User: My target is a PilZ domain-containing protein from Planococcaceae, possibly just one domain of it.

Target sequence: MDTNQREFFRVRFNKPIEGELRISEKDPFQIEIHDVSVKGLRFVSDIDFPLHKKLICNFSILDSSFEVKGSIVRKTKERKSINYGVMLNIEPATFTELFRQLNYYQIRKRKGTLEEV

Starting minibinder: MSKEEIIEEFFDGFEERIQKLLERLLDNDDDDVSVEEIERLVDKFFEMMEKRLEKLEKLLEKEQ

The two are predicted to dock like this:
């Protein structure tokens, strides 16, 4: 059984969602979040962030707002932007609510009932 | 196995089960099943998970 290659339930947004990224005590940076799971997220930015730095990320899924801790574990340069992979460290209560909202999003996406912001 | 690892494994198992449920409900392309009906089933699944998690957390606390 190939369970180690099974991605956790990762939701790809129809349109990237806007989020905020804080590293250290600096002002937040605006980022475009393209997918989220309970273990990670992927965002795009034109700013060059360092690997393995601890971060805090704020974003909303449907009507729920989240603030999550994590670290950048992967970055890939693209033509005019940088694609980042983040490993999340989420507490159990936040995990449950994030996972619930990701499931609602996926259901509505598959049924074609997502509302515009 | 630490408390954190036990709880993490619990969530991993639950995630797999709900993914299989959604695959059945959504992959059948059943227009008879509304978003609201699927979300109610998901809500029941989360309710069951939360009850089991509460019991698990109480058991882990008793071992302190």
């Amino acid at each position: 059984m190939d369970t180690n290659q099974r991605e956790f339930f990762r939701v790809r947004f129809n349109k990237p969602i806007e989020g905020e990224l804080r590293i250290s005590e600096k002002d937040p940076f605006q980022i475009e979040i393209h997918d989220v799971s309970v273990k990670g997220l992927r965002f795009v930015s034109d700013i060059d962030f360092p690997l393995h730095k601890k971060l805090i990320c704020n974003f909303s899924i449907l009507d729920s707002s989240f603030e999550v801790k994590g670290s950048i574990v992967r970055k890939t340069k693209e033509r005019k932007s940088i694609n980042y992979g983040v490993m999340l460290n989420i507490e159990p209560a936040t995990f449950t609510e994030l996972f619930r909202q990701l499931n609602y999003y996926q259901i509505r996406k598959r049924k074609g009932t997502l509302e515009e912001v | 196995m630490s408390k954190e690892e036990i709880i993490e494994e619990f969530f991993d198992g639950f995630e797999e089960r709900i993914q299989k449920l959604l695959e059945r409900l959504l992959d059948n392309d059943d227009d008879d099943v509304s978003v609201e009906e699927i979300e109610r089933l998901v809500d029941k699944f989360f309710e069951m998970m939360e009850k089991r998690l509460e019991k698990l957390e109480k058991l882990l606390e008793k071992e302190q």

How does this design sit?

Model: The structures and binding changes here all come from a prediction model, not from measurement. The binder lays two helices along the target helix running from P92 to K111. In the first, F11, F14, I18 and L22 cover target P92, F95, F99, N103 and I107, while E15 reaches loop residues F8 and F9. In the second, F46 meets target T96, F99 and R100, and V35 and I38 meet I107. Binder acids pair with target K39, R100 and R108.

User: Taking the start as the working design, does L22E+E50D strengthen or weaken the complex?

Model: It is predicted to weaken it, and the mutant cannot be placed reliably. L22 lies against target N103 and I107, where a charge may be unwelcome. Shortening E50 could also strain its salt bridge to target R100. Either swap might be responsible.

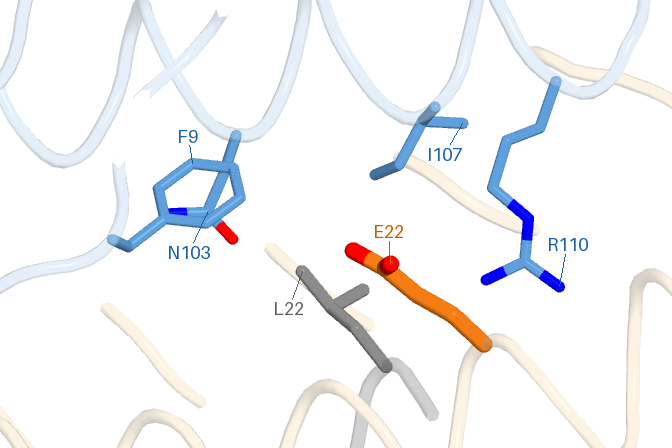
Binder swap L22E near target N103 and I107, with the old side chain gray, the new one orange and target residues blue. Only one of the repeated predictions is pictured each time, with dashes for its possible hydrogen bonds; the text counts only contacts that most of the models share.

User: Does E8Q+F45A sacrifice binding strength?

Model: No, predicted strength improves greatly, and this becomes the working design. Q8 gives up the salt bridge to target K39, and position 45 has no lasting target contact before or after. The contacts do not explain the gain.

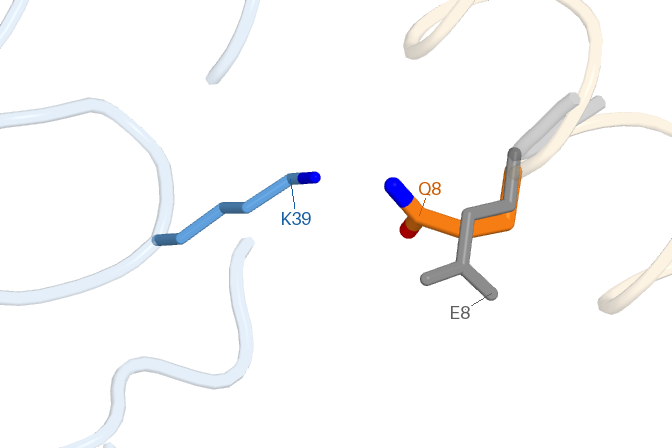
Binder swap E8Q beside target K39.

User: True or false: D12L+I18P would outperform the working design.

Model: False, it is expected to underperform badly, with no dependable pose. Leucine cannot keep D12's salt bridge to target K39. Proline lacks the backbone NH a helix needs, so it may distort the first helix where I18 meets target F9 and F99.

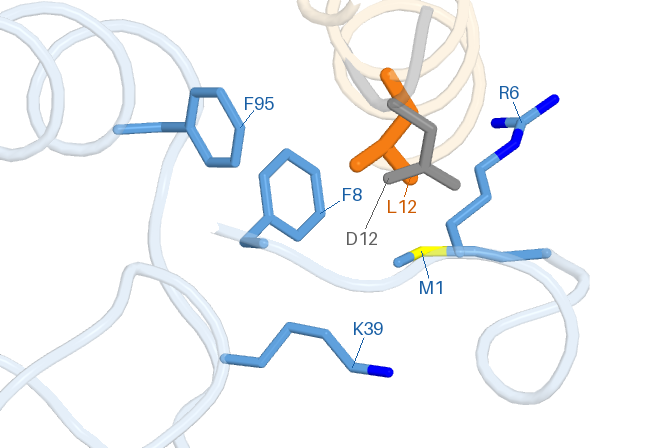
Binder swap D12L near target R6, F8 and K39.

User: What happens to affinity with Q19D+M49A?

Model: Predicted affinity falls. D19 still touches target F8 and F9, as Q19 does, but puts a charge beside those rings and is a poorer helix former. A49 loses methionine's faint contact with target T96. Both are plausible costs.

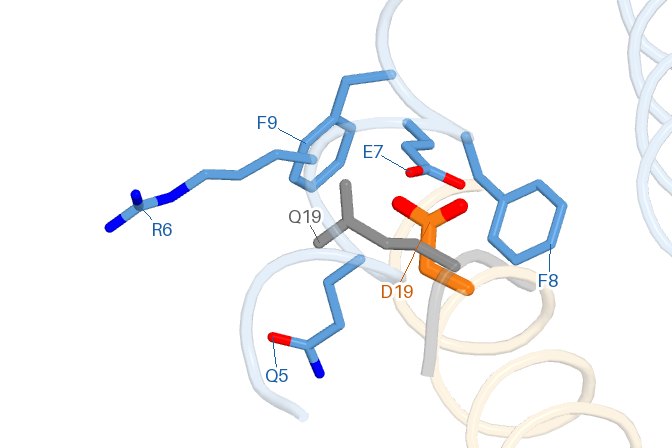
Binder swap Q19D beside target F8 and F9.

User: Give a verdict on Q19T+V33K: tighter, looser or the same?

Model: Tighter in the prediction, so both swaps carry forward. T19 keeps target F9 but leaves F8. In the binder's loop, K33 retains valine's hydrogen bond to target K111, which runs through the backbone. Elsewhere, E15 gains a hydrogen bond to the target F9 backbone, and F14 and L22 reach target F95 and Q106, although L26 loses K111. The first helix may simply sit better.

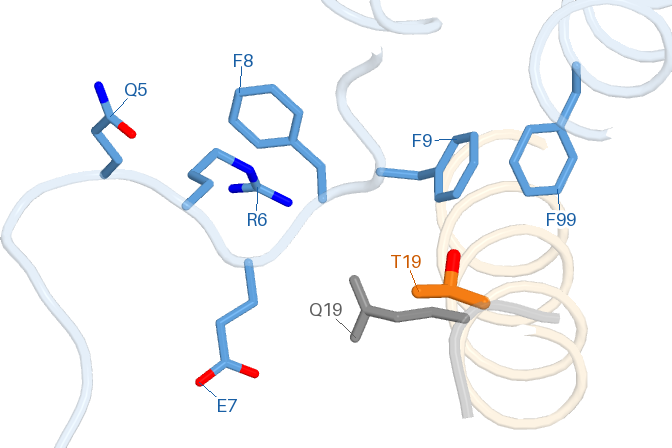
Binder swap Q19T near target F8, F9 and F99.

User: Should F11S+E15W bind worse than the working design?

Model: Yes, far worse by prediction. Serine abandons F11's contacts with target P92 and F95. W15 touches target F8, F95, T96 and F99 but loses the hydrogen bond to the F9 backbone, and binder F14 comes away from F95 and F99. The bulky ring may be displacing its neighbor.

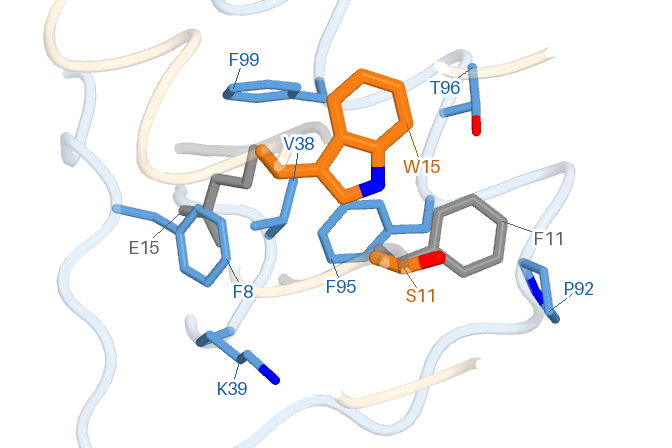
Binder swaps E15W and F11S near target F8, P92, F95 and F99.

User: Does F14V+D43I strengthen or weaken the complex?

Model: It weakens the modelled complex sharply. F14 rests against target F95 and F99, whereas the smaller valine only grazes F99. On the second helix, I43 still touches target Y104 but cannot hydrogen bond to it as aspartate does. Both losses could matter.

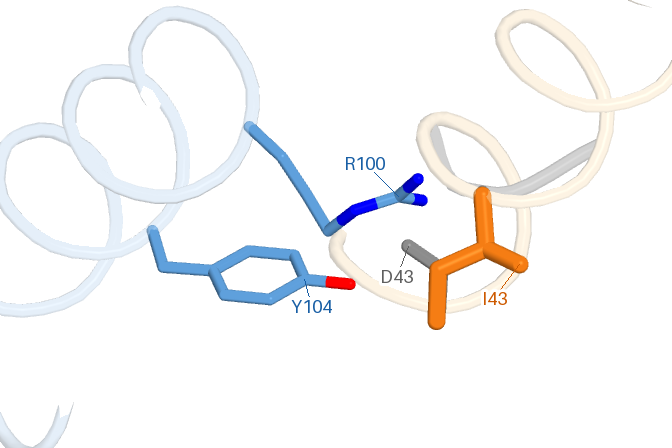
Binder swap D43I beside target R100 and Y104.

User: Does E15M+E39K sacrifice binding strength?

Model: Yes, a great deal of predicted strength is lost. M15 nestles among target F8, F95 and F99 without the hydrogen bond to F9. At binder position 39, lysine replaces a salt bridge to target R108 with a nearby like charge and loses I107. Binder D12 also loses its pairing with target K39. Nonpolar contact seems a poor substitute for these polar links.

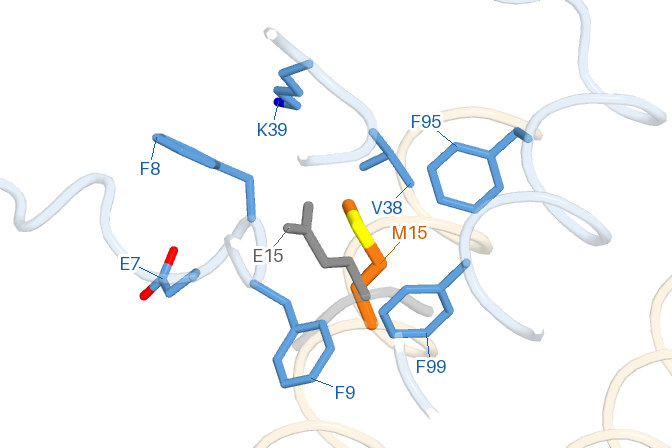
Binder swap E15M near target F8, F9, F95 and F99.

User: True or false: I18Q+D29P would outperform the working design.

Model: True, it is predicted to outperform it and takes its place. Q18 keeps isoleucine's contact with target F99 and adds a hydrogen bond to N103, suiting a spot where aromatic and polar surfaces meet. Position 29 has no regular target contact either way, though proline may stiffen the binder's loop. E15 also gains a salt bridge to target R6, while a few peripheral contacts lapse. Neither swap can claim the gain alone.

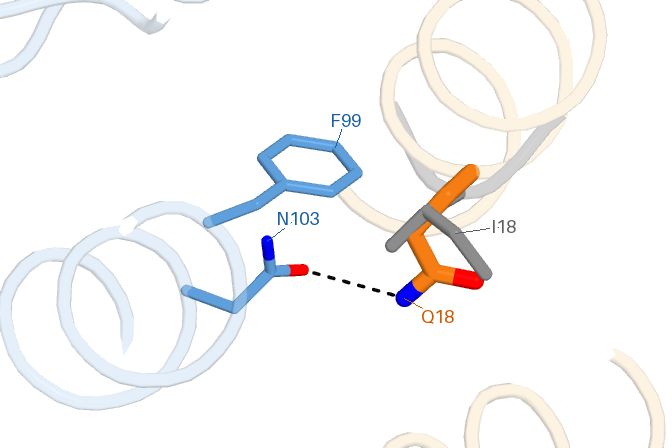
Binder swap I18Q beside target F99 and N103.

User: What happens to affinity with E15D+Q18A?

Model: Computed affinity falls steeply. D15 keeps the charge and the hydrogen bond to the target F9 backbone, but no longer reaches R6 or F95. A18 still touches target F99 but cannot bond to N103. Side-chain reach appears to matter at one or both positions.

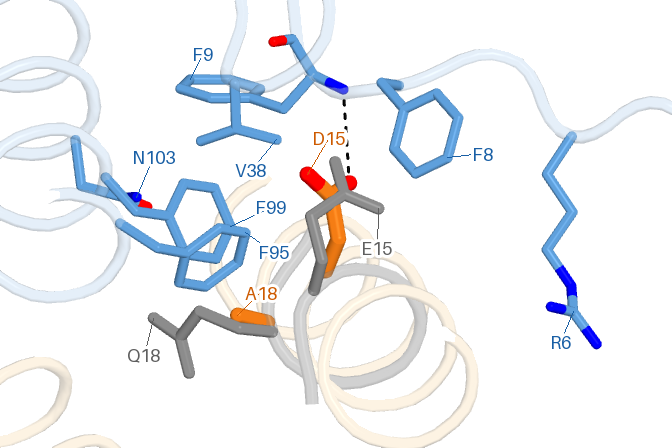
Binder swaps E15D and Q18A near target R6, F9, F95, F99 and N103.

User: Your verdict on F11Q+D43E: tighter, looser or the same?

Model: About the same in the model, so the working design stays. Q11 preserves the contacts with target P92 and F95 and adds a hydrogen bond to the P92 backbone. E43 keeps the bond to target Y104 and adds a salt bridge to R100. The extra bonds bring no net gain, perhaps because they replace bonds to water.

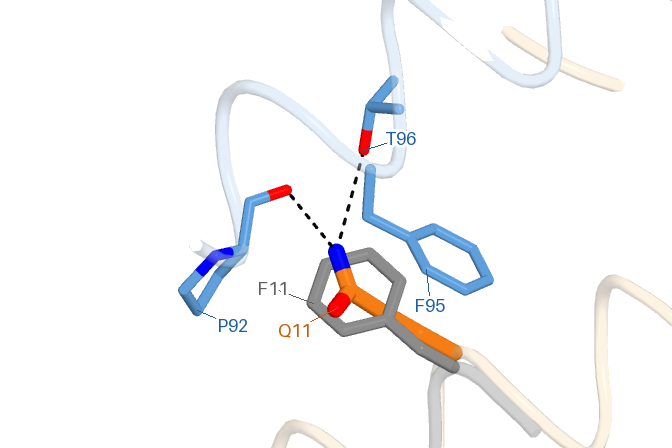
Binder swap F11Q near target P92, F95 and T96.

User: Should D12V+E15Y bind worse than the working design?

Model: Yes, it is expected to bind worse. V12 only brushes target F8, giving up the salt bridge to K39 and a backbone hydrogen bond to R6. Y15 keeps the aromatic contacts and bonds to target T96, but loses the links to R6 and F9. Both swaps loosen ties to the target's loops, which may account for the decline.

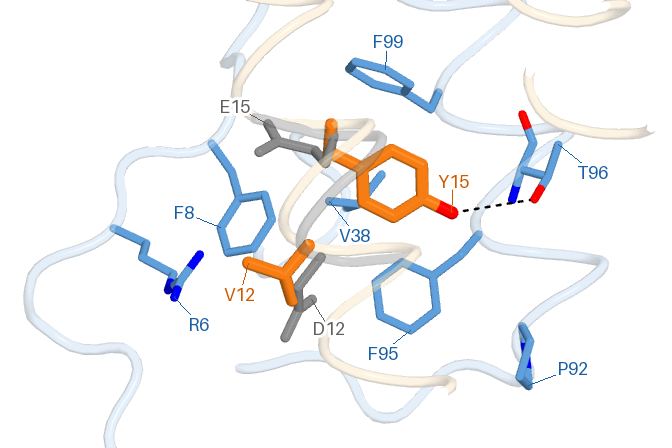
Binder swaps E15Y and D12V near target R6, F8, F95, T96 and F99.

User: Does Q8K+I38L strengthen or weaken the complex?

Model: It is predicted to weaken it severely, leaving no trustworthy pose. Q8 lies at the fringe of target K39, which might repel a lysine. I38 sits against target I107, and leucine's different branching might fit less well. Without a pose, these remain guesses.

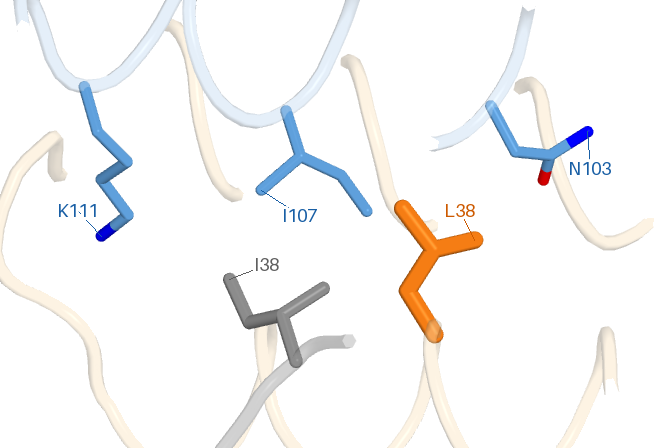
Binder swap I38L near target N103, I107 and K111, with the mutant laid onto the earlier design's pose.

User: Does L22S+E39Q sacrifice binding strength?

Model: Yes, predicted strength drops heavily. S22 hydrogen bonds to target N103 but leaves F9 and I107, and binder Q18 loses its own bond to N103. Q39 still touches target Y104 and I107, but its link to R108 becomes a neutral hydrogen bond. Lost hydrophobic cover and lost charge pairing could both contribute.

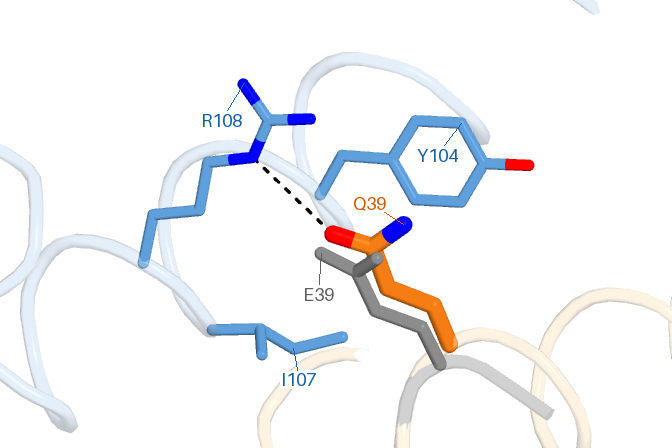
Binder swap E39Q beside target Y104, I107 and R108.

User: True or false: F11L+F14W would outperform the working design.

Model: False, the two roughly tie in the prediction, and neither swap is kept. L11 covers target P92 and F95, and W14 meets F99, just as the phenylalanines do. Both sites seem to tolerate another sizeable hydrophobic side chain.

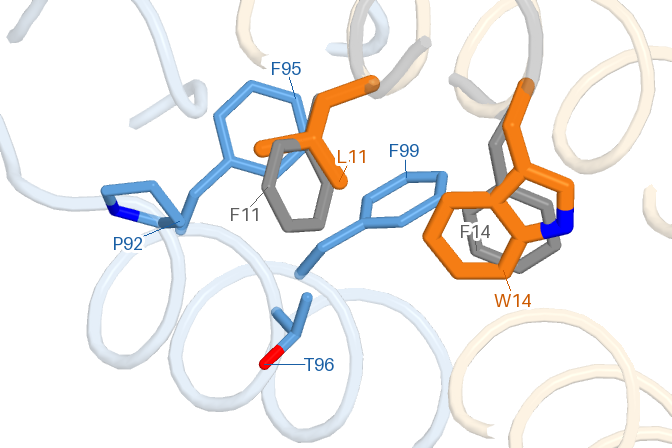
Binder swaps F11L and F14W near target P92, F95 and F99.

User: What happens to affinity with K33E+M49E?

Model: Modelled affinity falls, so the working design stands. E33 keeps the backbone hydrogen bond to target K111, but E49 loses methionine's contact with T96. Farther off, E15 loses target R6 and F95. That suggests a shifted pose, though the contacts do not show which swap causes it.

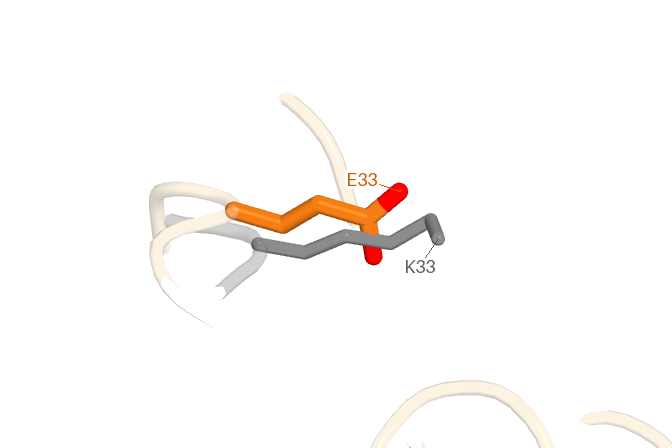
Binder swap K33E, with no target residue close enough to be drawn.

User: Which design comes out best overall?

Model: The one carrying E8Q+I18Q+Q19T+D29P+V33K+F45A. It has a confidently modelled interface and is predicted to bind far better than the start.

Its sequence: MSKEEIIQEFFDGFEERQTKLLERLLDNPDDDKSVEEIERLVDKAFEMMEKRLEKLEKLLEKEQ

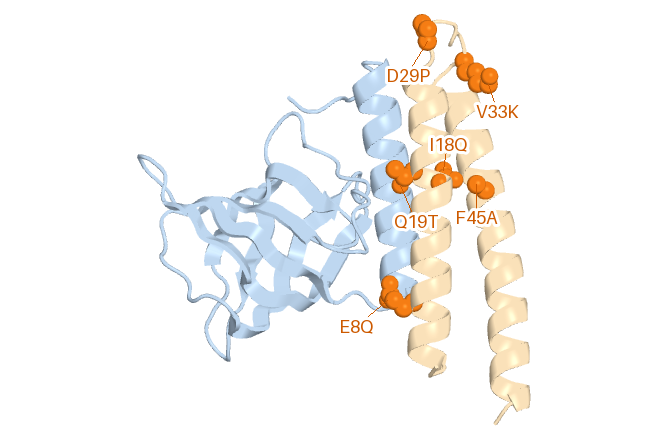
The whole final complex, with the target pale blue, the binder pale orange and side chains that differ from the start as orange spheres.

User: What does this target want from a binder?

Model: The predictions favor a hydrophobic strip along the target helix, edged with well-placed polar groups. Since the swaps come in pairs, each preference is an inference.

For the strip, they favor a large aromatic at binder position 14 against target F99, with L22 and I38 against I107. V35 and F46 extend that cover but are untested. Position 11 accepts phenylalanine, leucine or glutamine, all long enough to reach target P92 and F95.

Among polar residues, they favor E15, whose length and charge let it reach target R6 and the F9 backbone. Every mutant replacing it fares worse. They also favor D12 facing target K39, E39 facing R108, and an acid at 43 bonding to Y104. Q18 suits target F99 and N103, and the best design retains M49 and E50 beside target T96 and R100.

The predictions argue against proline within the first helix, small side chains at 11 or 14, small or charged ones at 22, and lysine facing target R108 or K39. They also discourage trading the polar links at 12 and 15 for hydrophobic bulk.